Mutational analysis of an antibody Fv against 7,8-dihydroneopterin aldolase

Target, 7,8-dihydroneopterin aldolase: MPLISRHVFVEGLKVEAAIGVYDYEHGRTQPLIIDADIRIGLHLIKGLKDTLNYEMVGNLARDLIARGHIKLVETLAEDLAEAVLALPQAEEVRIRISKPEALADAERSGCTVVMRK

Starting Fv, numbered sequentially along each chain: VH: QVQLVESGPALVKPTQTLTLTCSFSGFSGDLKFVVASWIRQPPGKALEWLALIIAVRLNRYSSSLKTRLTISKDTSKSQVVLTMTNMDPVDTATYYCARLLIVNSDYLATLDLWGRGTLVTVSS VL: QPVLTQPPSASGTPGQRVTISCSGSSSNIGGNDVSWYQQVPGTAPKLLIYGDDERPSGVPDRFSGSKSATSASLAISGLQSEDEADYYCAASAPILGGSAVFGGGTKLTVL

Co-folded model of the target and the binder:
């Protein structure tokens, strides 16, 4: 039975970020929810170095956030996707970044980015 | 086969700004997803790491030199660029670019492909 | 700030086993993978060992690496004259600080 695809994922990753274009968003942080789905190579997995460590999603996200205020959630999503694709095993990534506090009548809103090598 | 070639060699005067380029050739992938690093070595001395770049907006600098360094990618030219301000004679060294391979969890010091190096001399 | 310490020199005769140490701390060596680089005088460094003990393609199996909680070691068995070079260990902090930390280097002389 052929393996068609292999994905490593993180769902519901909570981070705090200084993000947004409006005056009230500056000088403070707000919660973000990050979902990542990463297609990796179909090579034989024998150990940790042959797969992708999904902890890297959070690590890369926090490093991007630590650089200072981010204007657009789209920028963070695109930057995170680019950084994840620097991992050797990653072939394609879907990143969704949600702002749960952005709309009073919605649970969350945000941006989804799909990027491939 | 992938090759990295630093620009130069260079002769700069104290206080001037150094700009070095690292050209990637023989590369089948997109430079956008390549992690690159700069390292220097003063004559007769040890290797000193300077900077790395993972993504357009994700880079790191040596803590002692961070106010003087800027690293960037120019993917259209297949180049990684280092700028170092306020050069001083103590900055005389061979400067290397290298590819950094991220293995598993940390940005580990796995520099799997090195350029041949370029001599930068800072002299009045 | 953590510093990796190597002996400034080492020596051996052809056919012998030589070991080069790299001393650090649990925060740099114990918590991170260690890599080793060989630099023949006048040339760029070359990756010799990564992931503490892995050899890239083309590196002979007489080169081996190991580590403990606070130190790492490069061993060269069957020493040859072309092994005369400078050897550097490197490790990074577990936090994404971005820094590769190099040891001071060891000049290996083959007698």
């Amino acid at each position: 039975m052929p393996l068609i695809s292999r994905h490593v994922f993180v769902e519901g990753l909570k981070v705090e970020a200084a993000i947004g274009v409006y005056d009230y968003e500056h000088g403070r942080t707000q919660p973000l929810i990050i979902d990542a789905d990463i297609r990796i190579g179909l090579h034989l997995i024998k150990g940790l170095k042959d797969t992708l460590n999904y902890e890297m999603v959070g690590n890369l996200a926090r490093d991007l956030i630590a650089r200072g205020h981010i204007k657009l959630v789209e920028t963070l999503a695109e930057d995170l996707a680019e950084a994840v694709l620097a991992l050797p095993q990653a072939e394609e990534v879907r990143i969704r970044i949600s702002k749960p506090e952005a709309l009073a009548d919605a649970e969350r809103s945000g941006c989804t980015v799909v990027m491939r090598k | 086969q992938v090759q990295l070639v630093e620009s130069g060699p260079a002769l700069v005067k104290p206080t001037q700004t150094l700009t070095l380029t690292c050209s990637f050739s023989g590369f089948s992938g997109d430079l956008k997803f390549v992690v690159a690093s700069w390292i220097r070595q003063p004559p007769g001395k040890a290797l000193e790491w300077l900077a790395l770049i993972i993504a357009v907006r994700l880079n790191r600098y040596s803590s002692s030199l961070k106010t003087r360094l800027t690293i960037s990618k120019d993917t259209s030219k297949s180049q990684v660029v280092l700028t170092m301000t306020n050069m001083d004679p103590v900055d005389t060294a061979t400067y290397y670019c290298a590819r950094l391979l991220i293995v598993n969890s940390d940005y580990l010091a796995t520099l799997d492909l090195w350029g041949r190096g370029t001599l930068v001399t800072v002299s009045s | 700030q953590p510093v990796l310490t190597q002996p400034p020199s080492a020596s051996g005769t052809p056919g012998q086993r030589v070991t080069i140490s790299c001393s650090g701390s649990s925060s740099n060596i114990g918590g991170n993978d260690v890599s080793w680089y060989q630099q023949v005088p006048g040339t760029a460094p070359k990756l010799l060992i990564y992931g503490d003990d892995e050899r890239p393609s083309g590196v002979p199996d007489r080169f081996s690496g190991s580590k403990s909680a606070t130190s790492a070691s490069l061993a060269i068995s069957g020493l040859q004259s072309e092994d005369e070079a400078d050897y550097y260990c490197a490790a990074s902090a577990p936090i994404l600080g971005g820094s590769a930390v190099f040891g001071g280097g060891t000049k290996l002389t083959v007698l």

All structures and binding outcomes below were computed, and none was measured.

1. Heavy-chain D106N was predicted to make little difference relative to the starting design, which remained the reference. Asp106, in CDR-H3, had only grazed target Met56, and Asn106 made no lasting contact. Heavy-chain Val56 gained packing against target Glu82. The negative charge at this peripheral position appeared to contribute little.

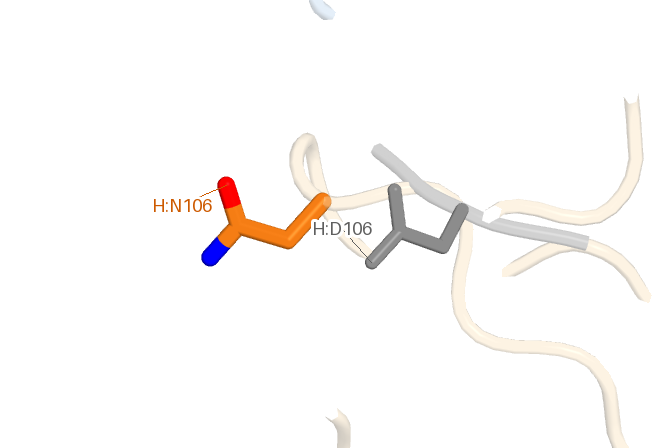
Heavy-chain D106N, with the old binder laid onto the new pose, in the close-up colours of gray for the old side chain, orange for the new and blue for target residues, none of which was near enough to draw here. The close-ups each come from a single predicted structure, whose polar contacts are dashed; the text counts only contacts that most of the models share.

2. With heavy-chain V56L, the binder was predicted to rank alongside the reference, and the mutation was not kept. Valine and leucine at this CDR-H2 position both formed a backbone hydrogen bond to target Glu82. Such a bond does not directly involve the side chain, which probably explained the tolerance.

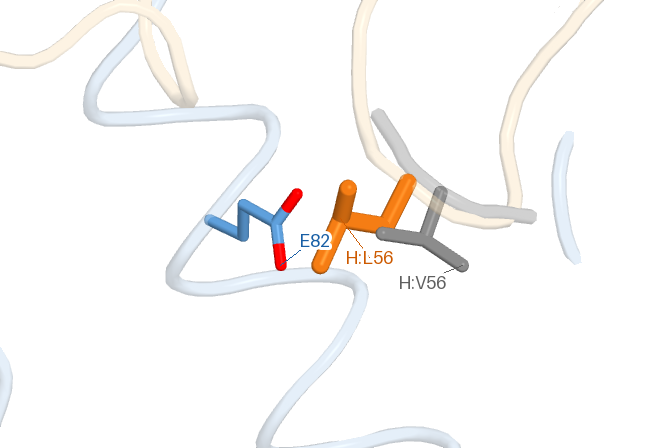
Heavy-chain V56L with target Glu82.

3. Heavy-chain L101T was classified as neutral for predicted affinity and was set aside. Leu101, in CDR-H3, had rested against Pro88 in a target loop, whereas the shorter, more polar threonine only brushed it. This hydrophobic contact therefore seemed a minor one.

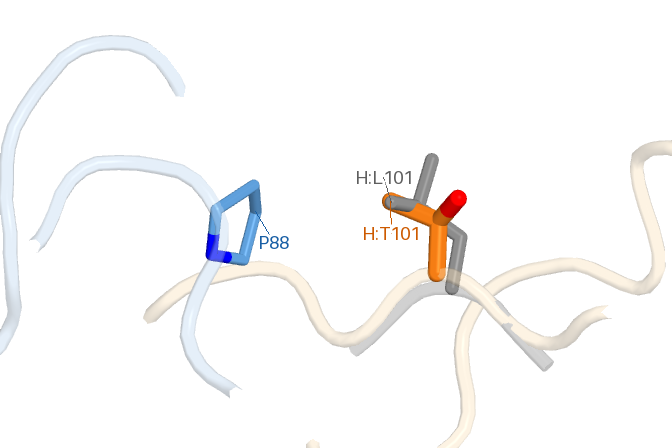
Heavy-chain L101T with target Pro88.

4. Heavy-chain L58V and Y107H together were a predicted setback and were dropped. In CDR-H2, Val58 preserved the leucine's packing against target Asp63 and Leu64. In CDR-H3, the smaller, more polar His107 lost the tyrosine's contacts with target Met56 and Leu60, a hydrophobic patch of helix. Heavy-chain Arg57 gained packing against target Arg67, but hydrogen bonds were lost from heavy-chain Val56 to target Glu82 and from heavy-chain Asn59 to target Arg67. Uncovering the patch was a plausible cause, although neither mutation was tested alone.

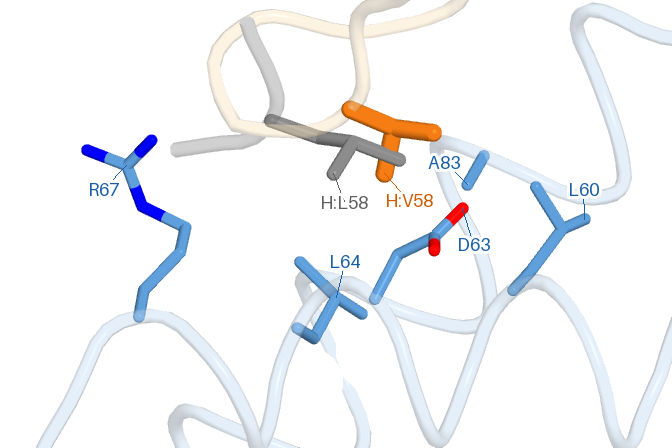
Heavy-chain L58V with target Leu60, Asp63, Leu64, Arg67 and Ala83.

5. The heavy-chain N104Q variant ranked level with the reference in the predictions and was not retained. Both amides at this CDR-H3 position lay at the fringe of target Leu48, Asn53 and Met56. Lengthening the side chain by a methylene group produced no firmer contact.

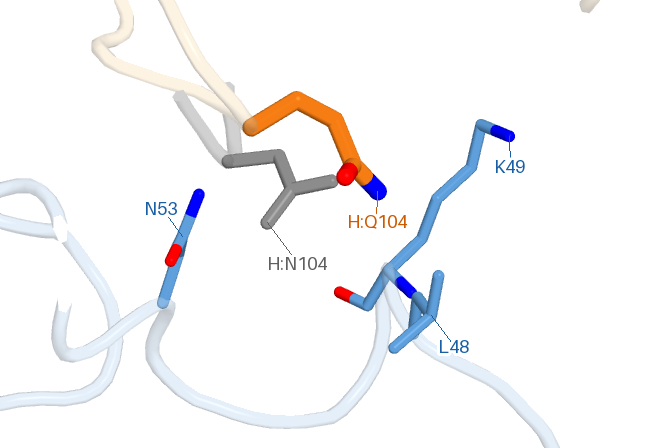
Heavy-chain N104Q with target Leu48, Lys49 and Asn53.

6. Heavy-chain R60Y was classified as enhancing predicted affinity, and this variant became the reference. Arg60, in CDR-H2, had lain against target Asp63 and formed a salt bridge with it, but had also placed its positive charge near target Arg67. The uncharged tyrosine hydrogen-bonded to Asp63 instead. Elsewhere, light-chain Glu54 gained packing against target Lys49, and heavy-chain Arg57 lost its backbone hydrogen bond to target Arg67. Relief of charge repulsion may have outweighed the lost salt bridge.

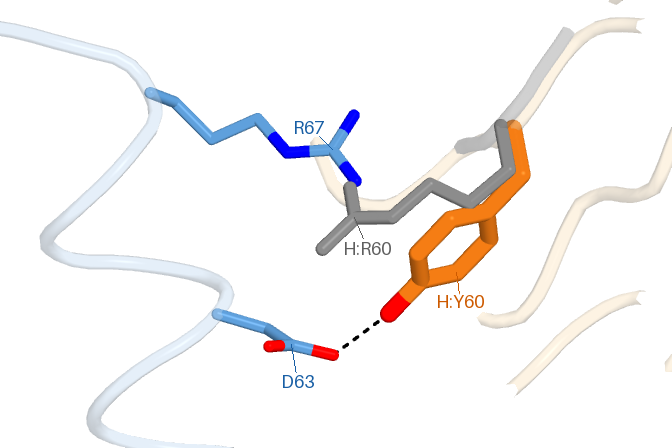
Heavy-chain R60Y with target Asp63 and Arg67.

7. Heavy-chain N59Y was likely a wash for binding and was not adopted. Asn59, in CDR-H2, had hydrogen-bonded to target Arg67 through both its backbone and its side chain. Tyrosine kept only the backbone interaction, suggesting that the amide was dispensable.

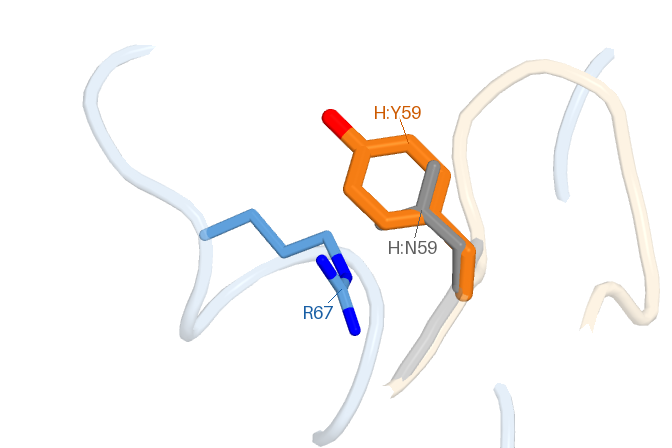
Heavy-chain N59Y with target Arg67.

8. With heavy-chain L58P, the binder was predicted to rank far below the reference, and the variant was discarded. Leu58 had nestled against target Asp63, Leu64 and Arg67; with proline, the complex could not be modelled reliably. Proline shortens the hydrophobic reach, restricts the backbone and lacks an amide hydrogen, any of which could have disturbed CDR-H2, where neighbouring residues bonded to the target through their backbones.

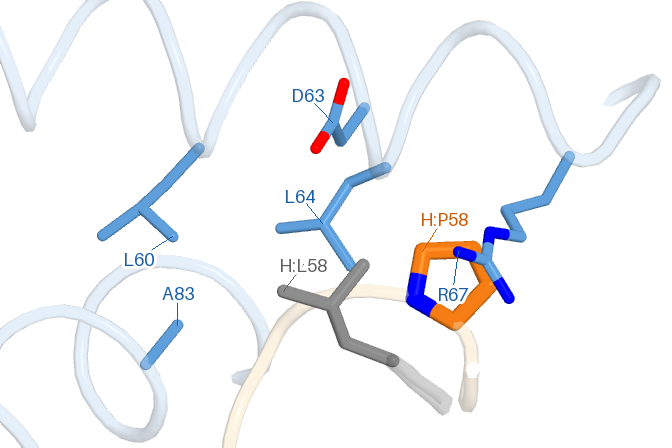
Heavy-chain L58P, with the variant laid onto the earlier design's pose, beside target Leu60, Asp63, Leu64, Arg67 and Ala83.

9. Heavy-chain L58A with light-chain E54N was classified as strongly reducing predicted affinity, and neither was kept. No reliable binding arrangement emerged, so new contacts could not be assigned. Alanine removed most of the side chain that had met target Asp63, Leu64 and Arg67. Asparagine removed the charge with which Glu54, in CDR-L2, had formed a salt bridge to target Lys49. The effects could not be separated, although every variant that replaced heavy-chain Leu58 fared worse, consistent with a need for hydrophobic bulk there.

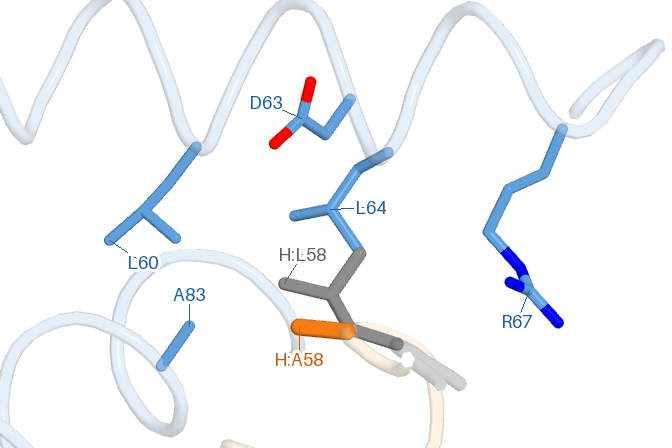
Heavy-chain L58A with target Leu60, Asp63, Leu64, Arg67 and Ala83.

10. Heavy-chain K32R and V103Y together were a predicted improvement, and both entered the reference. In CDR-H1, Arg32 lay against target Glu82 much as the lysine had. In CDR-H3, Val103 had made no persistent contact, whereas Tyr103 reached target Lys49 and Pro88. Heavy-chain Tyr60 also gained packing against target Asp63. An aromatic ring suits a proline ring and the aliphatic stem of a lysine, offering a plausible explanation, but the contribution of each mutation was not isolated.

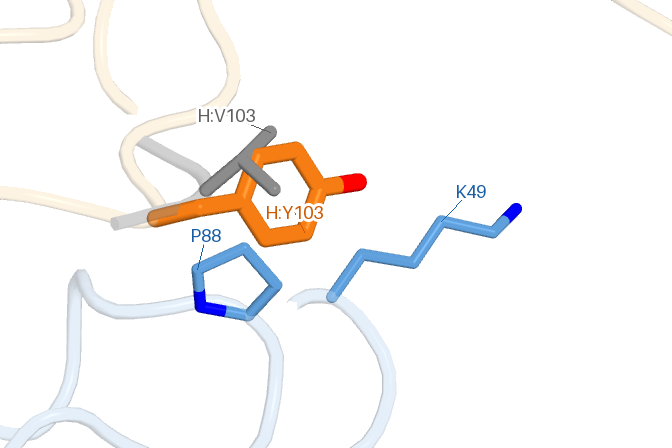
Heavy-chain V103Y with target Lys49 and Pro88.

11. The heavy-chain F33I variant fell below the reference in the predicted ranking and was rejected. Phe33, in CDR-H1, had spanned Glu82 and Leu85 on a target helix, Met115 on a strand and the nearby Lys117. Isoleucine retained only target Leu85 and Lys117. Hydrophobicity alone thus seemed insufficient, and the broad ring was probably needed to bridge helix and strand.

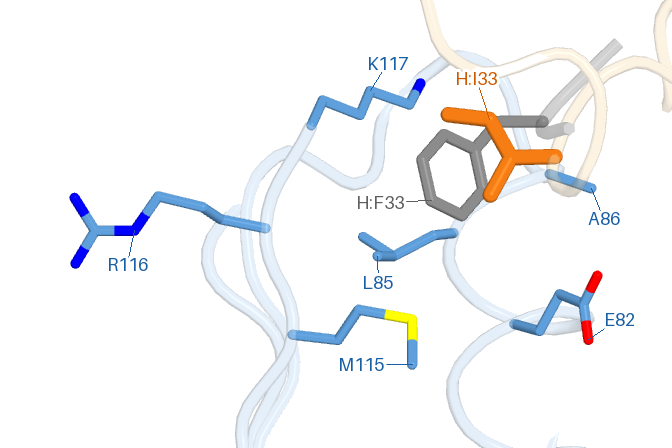
Heavy-chain F33I with target Glu82, Leu85, Met115 and Lys117.

12. Light-chain Y50L was classified as neutral for predicted affinity and was not carried forward. The framework tyrosine had leaned against target Lys49, and leucine did not maintain that contact. Heavy-chain Leu108 came to rest against the same lysine, which may have offset the loss.

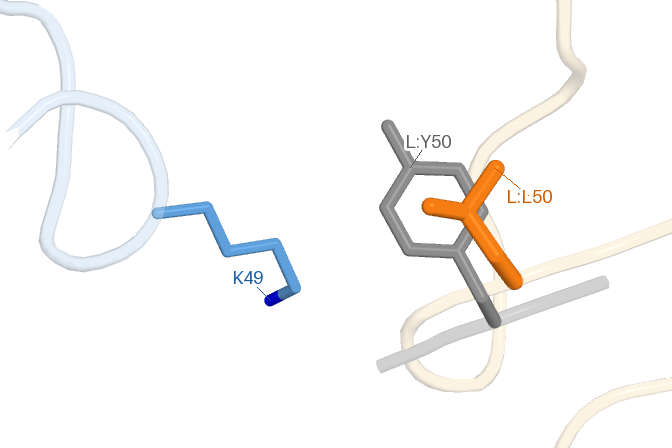
Light-chain Y50L with target Lys49.

13. Heavy-chain L108Y with light-chain I95S was expected to leave binding about the same, and the reference stood. Neither position, in CDR-H3 and CDR-L3 respectively, engaged the target consistently before or after mutation. The larger ring and the small polar side chain apparently had little to gain or lose.

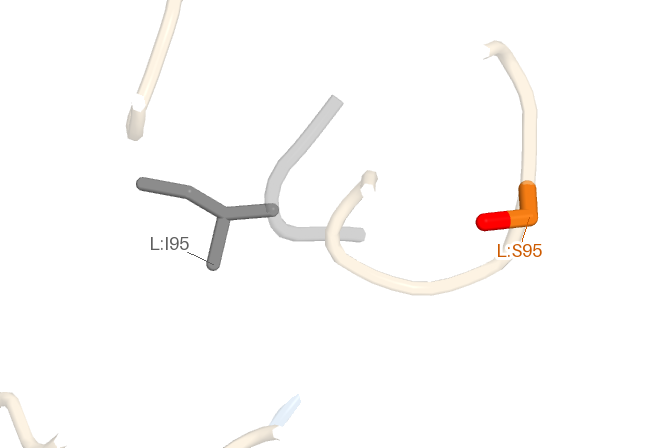
Light-chain I95S, with the old binder laid onto the new pose and no target residue near enough to draw.

14. With heavy-chain V56K and N104D, the binder was predicted to rank above the reference, and both were retained. Lys56 kept the backbone hydrogen bond to target Glu82. In the reference, Asn104 had hydrogen-bonded to target Asn53, whereas Asp104 only skimmed target Leu48 and Asn53. These contacts did not explain the gain. Uncharged replacements at both positions had been neutral, so longer-range attraction was conceivable, with Lys56 near target Glu82 and Asp104 near target Lys49. However, neither formed a salt bridge, and neither was tested alone.

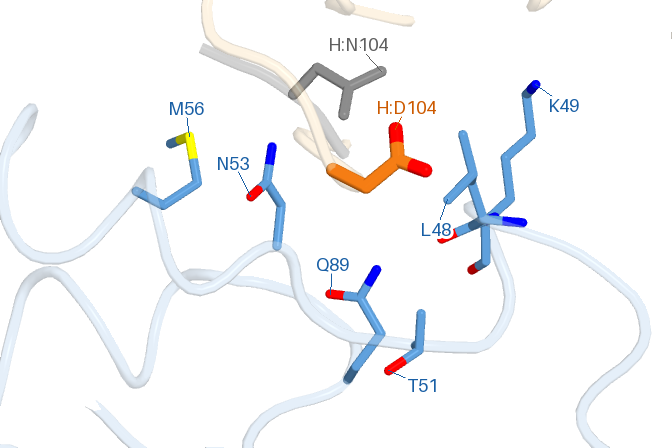
Heavy-chain N104D with target Leu48, Lys49, Thr51, Asn53, Met56 and Gln89.

Variant 14 was the best design overall, carrying heavy-chain K32R, V56K, R60Y, V103Y and N104D with an unchanged light chain. It was predicted to bind far better than the starting design, and its interface was modelled with confidence.

Final sequence: VH: QVQLVESGPALVKPTQTLTLTCSFSGFSGDLRFVVASWIRQPPGKALEWLALIIAKRLNYYSSSLKTRLTISKDTSKSQVVLTMTNMDPVDTATYYCARLLIYDSDYLATLDLWGRGTLVTVSS VL: QPVLTQPPSASGTPGQRVTISCSGSSSNIGGNDVSWYQQVPGTAPKLLIYGDDERPSGVPDRFSGSKSATSASLAISGLQSEDEADYYCAASAPILGGSAVFGGGTKLTVL

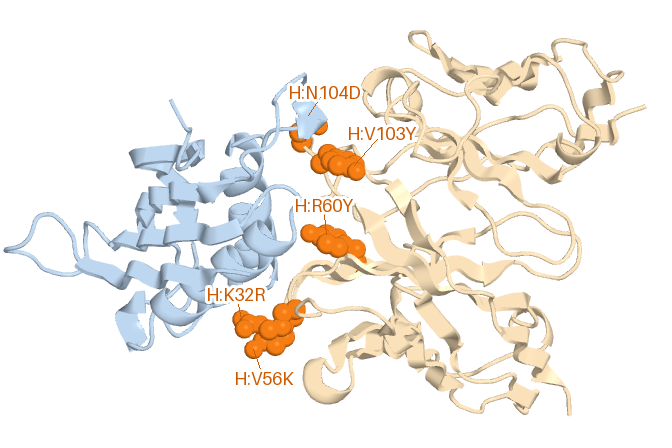
The whole final complex, with the target in pale blue, the binder in pale orange and the side chains that differ from the start as orange spheres.

Overall, the predictions favored an interface built on CDR-H2, flanked by aromatic side chains. Heavy-chain position 58 was best served by leucine against target Asp63 and Leu64, and position 60 by an uncharged tyrosine that bonded to target Asp63 without repelling Arg67. Between and beside these, heavy-chain positions 56 and 59 supplied backbone hydrogen bonds to target Glu82 and Arg67 and tolerated side-chain changes. Heavy-chain Arg57, which was never varied, formed a salt bridge with target Asp79.

On the flanks, the predictions favored heavy-chain Phe33 across target Glu82, Leu85, Met115 and Lys117. On evidence from paired mutations only, they also favored heavy-chain Tyr103 against target Lys49 and Pro88, where it additionally made a backbone hydrogen bond to target Gln89 in the final model, along with Lys56, Asp104 and retention of Tyr107. They disfavored proline at heavy-chain position 58, probably smaller side chains there as well, loss of the ring at position 33, and a positive charge at position 60 beside target Arg67.